# A minibinder against the phosphatase TpbA

The starting design was a 63-residue minibinder set against TpbA, a protein tyrosine phosphatase from Pseudomonas. All structures and binding changes here were computed, not measured.

Target: MAIVPRLRTLALATLIALGSPVLAAHADARPDTWAQPLDTSFNLYRMSPTLYRSAMPHSQDVALLEKLGVHSVLTFTKPDDKAWLGGAPVQVLRYPTHADHVDDADVIAVLHILQTAQQQGPVLMHCSHGRDRTGLFAAMYRIVIQGWSKEEALKEMVDGGFGHADDMGPAIHYVQNVEVEAVRTAMREGRCSTSLFSLCNLKGLVEGSLGTTQAAAPPAPAKP

Starting design: EDDPILSLSIDGKDYYLYKDRFKVFEDGKELGESDPKNAEEFFKKYGMDDINVKIFADFFLSQ

The binder's first strand paired with a target strand, S7 and S9 making backbone hydrogen bonds to target R94 and V92. Binder D3 and D14 formed salt bridges with target K78 and K82. From the binder's second helix, I51, I55 and F59 lay along the target helix bearing A109, I113, T116 and Q120.

## I10T and Y18F

Versus the starting design, I10T with Y18F was predicted to bind better. I10, in the first strand, had only rested against target Q91; threonine kept that contact and added a hydrogen bond, plausibly a better match for an amide. Position 18 had no steady target contact either way, though neither substitution was tested alone. This mutant became the running best.

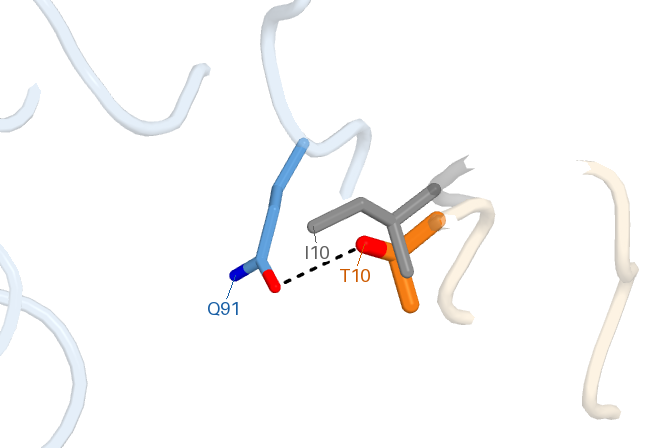
I10T beside target Q91, with the old side chain gray, the new one orange and target residues blue. Each close-up shows one of several predicted models, with close polar atoms joined by dashes; the text follows the consensus of the predictions, so the two can differ.

## D3E and D50P

After D3E and D50P, the binder was expected to hold the target about as tightly as the running best, which stayed in place. The longer glutamate lost the loop's salt bridge to target K78, suggesting that this pairing contributed little. Position 50 made no lasting contact before or after.

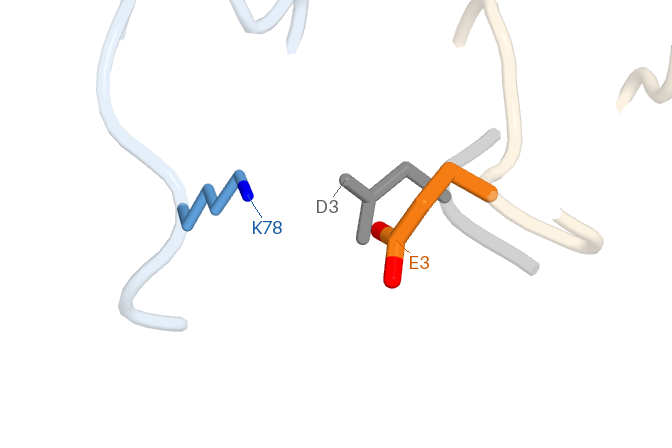
D3E and target K78.

## S7G, T10K, D14E and I51P

The binder with S7G, T10K, D14E and I51P was predicted to bind far less avidly than the running best. It could not be placed reliably on the target, so its contacts were unknown. The original residues had engaged target R94, Q91, K82 and T116/Q120, respectively. Glycine may have loosened the pairing strand, and proline may have disturbed the second helix.

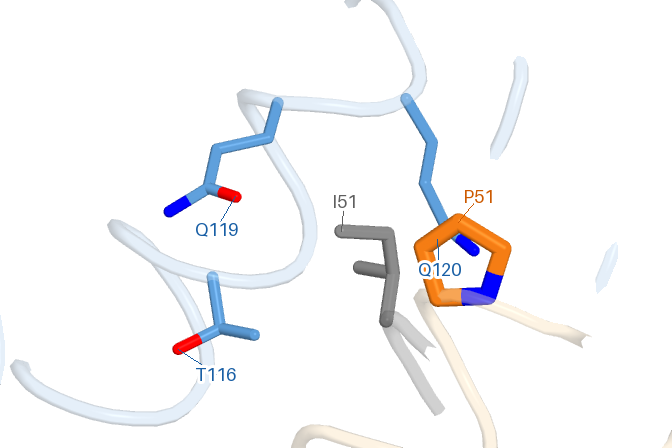
I51P laid onto the earlier design's pose, with target T116, Q119 and Q120.

## D3E, L6F, F59V and F60I

All told, the D3E, L6F, F59V and F60I mutant was predicted to bind more strongly. In the first strand, L6 had only grazed the target, whereas phenylalanine packed against L93, Y95 and I113. In the second helix, F59 had contacted target I108, A109, H112 and C192, and F60 had covered Y95, A109 and I113. The pose shifted, putting V59 on I113 and I60 on target L199 and L202.

Smaller helix residues may have made room for the strand's new ring, though the substitutions were not separated. Binder K54, D58 and S62 gained contacts along the target helix, T10 lost its hydrogen bond, and E3 only brushed target K78. All four substitutions joined the running best.

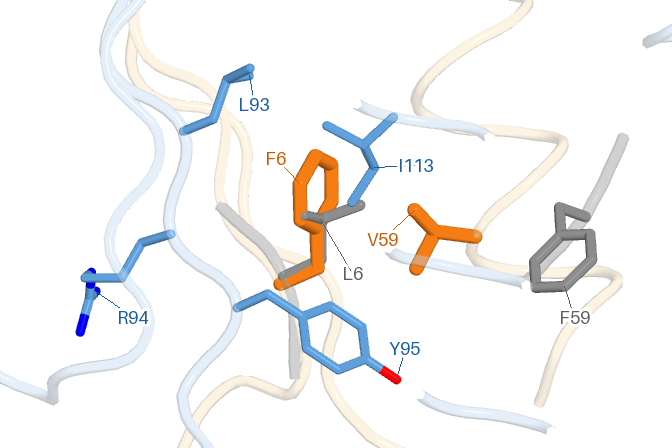
F59V and L6F with target L93, R94, Y95 and I113, the old binder laid onto the new pose.

## T10S, D14R, K44F and I51M

Versus the running best, T10S, D14R, K44F and I51M together bound far worse in the prediction. S10 nearly lost touch with target Q91, R14 traded the salt bridge with target K82 for one with D80, and M51 moved from target T116 toward Q119 while keeping Q120. Position 44 stayed off the interface. Thinner packing at Q91 and T116 may have contributed, but no single cause stood out.

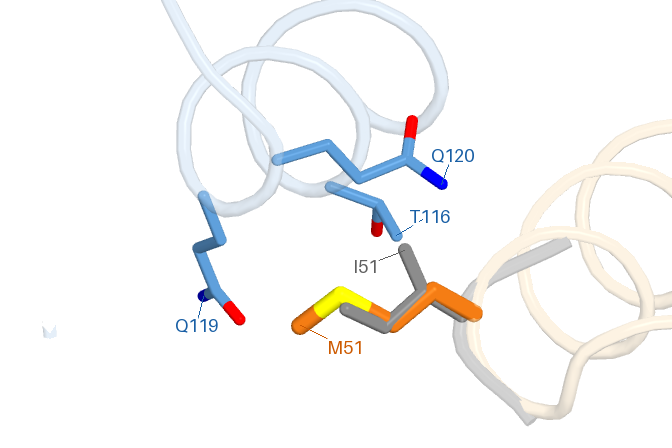
I51M with target T116, Q119 and Q120, the old binder laid onto the new pose.

## F6S, A39R, D49Y and S62V

After F6S, A39R, D49Y and S62V, the predicted hold was far looser than that of the running best. No dependable pose emerged. Serine removed the ring that had covered target L93, Y95 and I113, and arginine put bulk and charge where A39 had met target L202. Either could have been costly. D49 had skimmed target Q120 and S62 had rested on A109, so those substitutions may also have mattered.

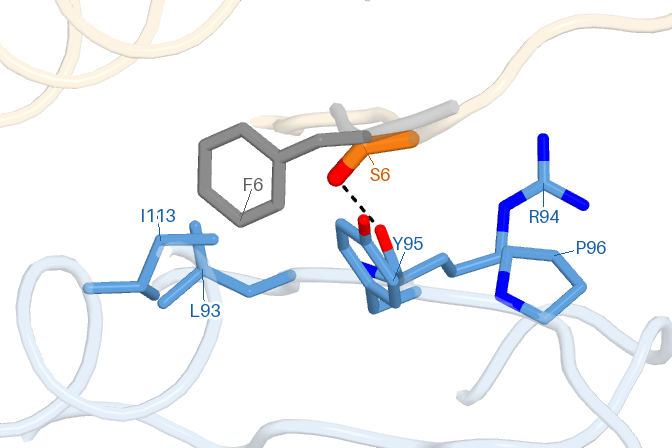
F6S with target L93, R94, Y95, P96 and I113.

## I5F, S9V, E40M and Q63M

The binder with I5F, S9V, E40M and Q63M was expected to bind less avidly than the running best. V9 kept its backbone bond and added packing on target K82 and V92, while position 5 remained peripheral. M40 exchanged target L205 for V206 and S209. M63 gave up a hydrogen bond to target Y95 for contacts with S193 and L196, and binder S7 lost its additional hydrogen bond to R94. These losses may have outweighed the gains, which included T10's restored bond to target Q91.

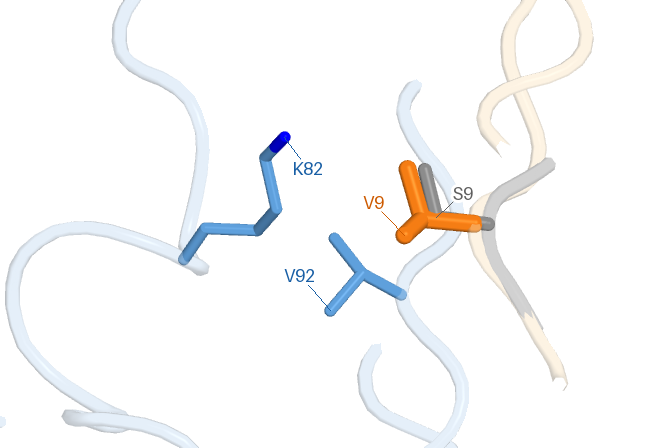
S9V with target K82 and V92.

## D49G, I55T, I60V and S62D

Overall, the D49G, I55T, I60V and S62D mutant was computed to bind far more weakly. I55 had packed on target I113, T116 and A117, and I60 on L199 and L202; neither replacement made steady contact, nor did G49. In the shifted pose, D62 left target A109 for K203, and binder I51 and K54 came off T116. Shrinking two hydrophobic side chains probably undermined the second helix's seating.

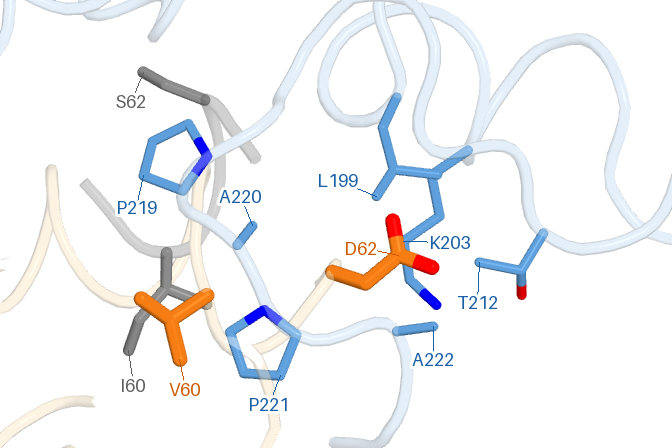
S62D and I60V, the old binder laid onto the new pose, with target residues including L199 and K203.

## L8A, S9T, T10F and I51K

Against the running best, L8A, S9T, T10F and I51K were predicted to bind worse. Alanine gave up L8's packing on target Q91 and L93, and although F10 reached both, it apparently did not compensate. T9 preserved the strand pairing. K51 kept target Q120 but lost T116, another possible cost.

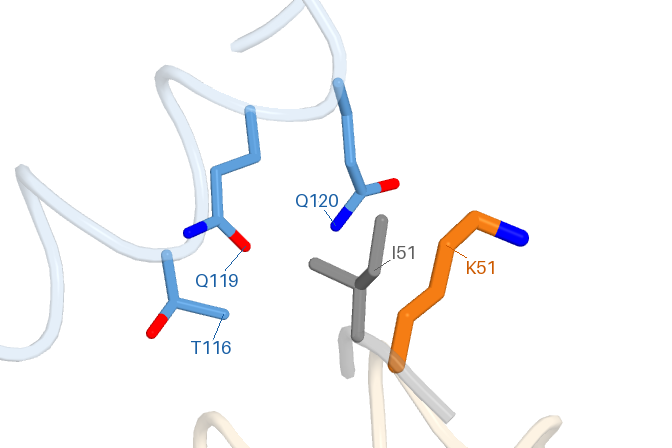
I51K with target T116, Q119 and Q120.

## E40K, D49S, I51L and L61K

After E40K, D49S, I51L and L61K, the modelled grip was about as tight as that of the running best, which was retained. L51 held target T116 and Q120 and added Q119. The pose shifted, K40 left target L205, S49 lost a faint contact with Q120, and position 61 moved from target L199 to C192. The contacts given up seemed dispensable, or were offset.

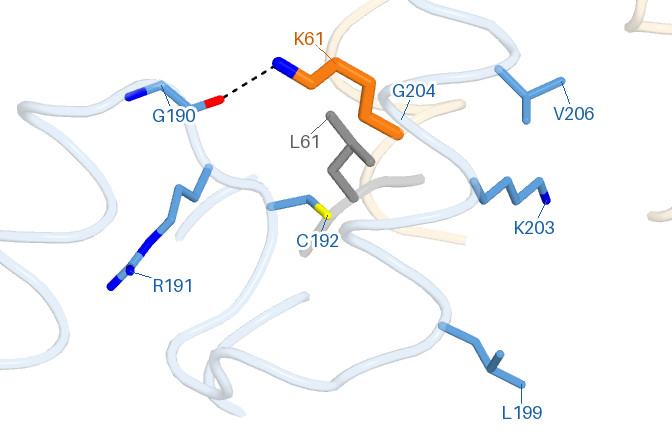
L61K with target residues including C192 and L199.

## D35E, V53I, L61K and S62T

The binder with D35E, V53I, L61K and S62T was predicted to bind about as avidly as the running best, and was not kept. With the pose shifted, T62 extended its contact from target A109 to A105 and I108, while K61 left L199 and only grazed the region around C192. Gain and loss may have cancelled. Neither E35 nor I53 engaged the target steadily.

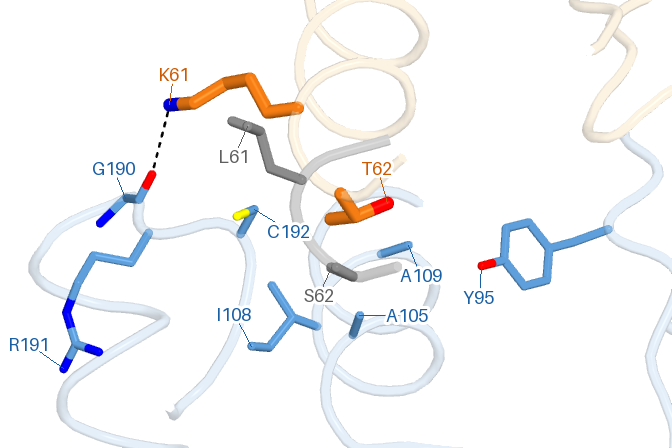
L61K and S62T with target residues including A105, I108, A109 and C192.

## I51L and A57L

Taken together, I51L and A57L made no appreciable difference to predicted binding, leaving the running best unchanged. L51 again spanned target T116, Q119 and Q120, suggesting that leucine could stand in for isoleucine. L57, despite its size, lost alanine's contact with target V206.

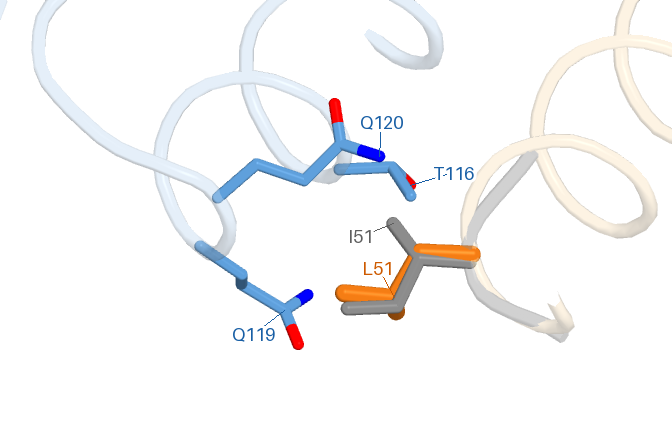
I51L with target T116, Q119 and Q120.

## V59W and L61R

Versus the running best, V59W with L61R was expected to bind far worse. W59 kept target I113 and reached Y95, the pose shifted, and R61 left L199 to hover by target G190, R191 and C192. Since both L61K mutants had lost L199 without penalty, tryptophan crowding the patch used by binder F6 was a plausible cause. Repulsion between the two arginines could not be excluded.

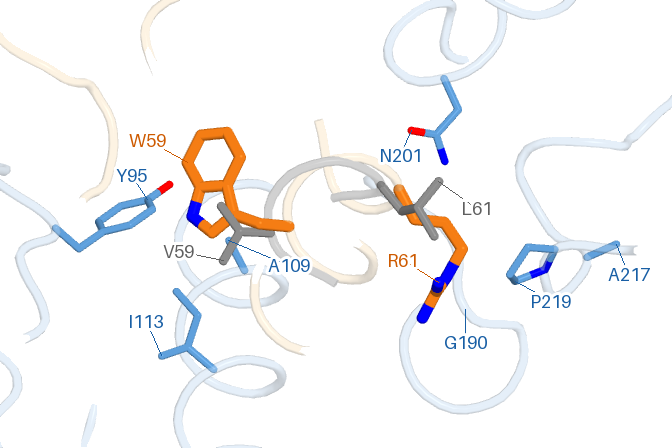
L61R and V59W, the old binder laid onto the new pose, with target residues including Y95, I113 and G190.

## P36T and K54R

After P36T and K54R, the binder was predicted to hold on about as tightly as the running best, and neither was adopted. R54 still lay on target T116 but approached the like-charged R191, which gained a salt bridge with binder D58. These effects may have balanced. T36 added only a glancing contact with target L202.

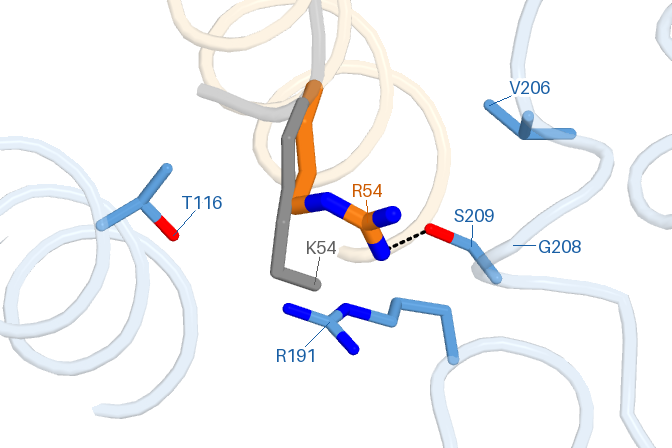
K54R with target residues including T116 and R191.

## P4Y, I5W, K44V and Q63V

The binder with P4Y, I5W, K44V and Q63V was expected to bind about as avidly as the running best, and did not replace it. In a shifted pose, Y4 packed on target R94 and P96, which proline had only brushed. W5 stayed peripheral, V44 made no steady contact, and V63 lost the hydrogen bond to target Y95. Extra aromatic bulk at this edge brought no apparent net gain.

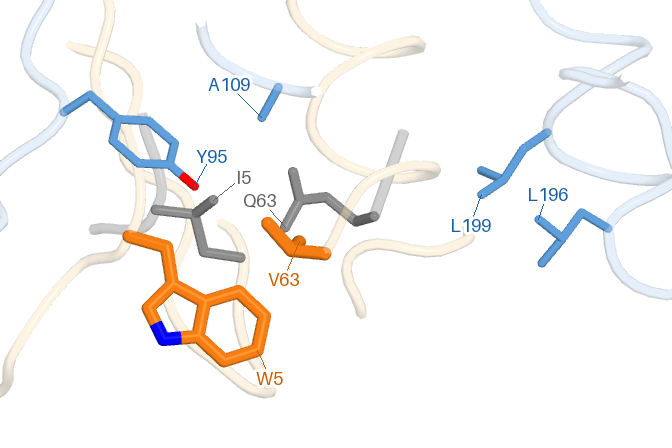
I5W and Q63V with target Y95, A109, L196 and L199.

## What the predictions favor

The best design carried D3E, L6F, I10T, Y18F, F59V and F60I. It was predicted to bind far better than the start, with a confidently modelled interface.

Final design: EDEPIFSLSTDGKDYYLFKDRFKVFEDGKELGESDPKNAEEFFKKYGMDDINVKIFADVILSQ

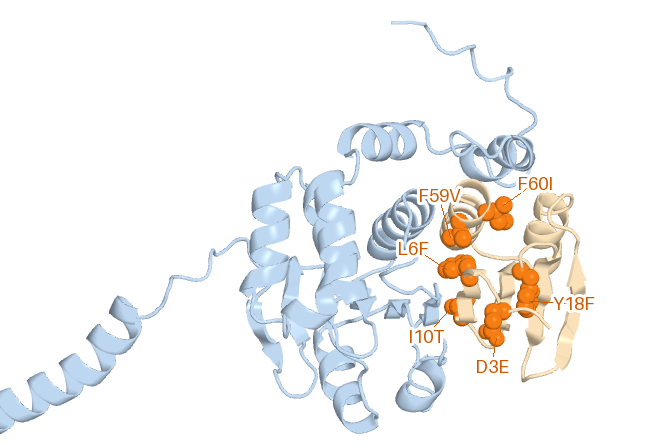
The final complex, target pale blue and binder pale orange, with side chains that differ from the start as orange spheres.

Because substitutions came in groups, the preferences at individual positions are inferences. The predictions favored a strand paired with target V92 and R94 through binder positions 9 and 7. Around it, they favored phenylalanine at 6 against target L93, Y95 and I113, leucine at 8, threonine at 10 beside Q91, and aspartate at 14 facing K82.

In the second helix, they favored branched hydrophobic residues: isoleucine or leucine at 51 against target T116 and Q120, isoleucine at 55 against I113, T116 and A117, valine at 59 on I113, and isoleucine at 60 on L199 and L202. Position 61 tolerated lysine, and the salt bridge from position 3 seemed optional. The predictions argued against shrinking positions 6, 8, 55 or 60, placing glycine in the pairing strand, using proline, methionine or lysine at 51, or combining tryptophan at 59 with arginine at 61.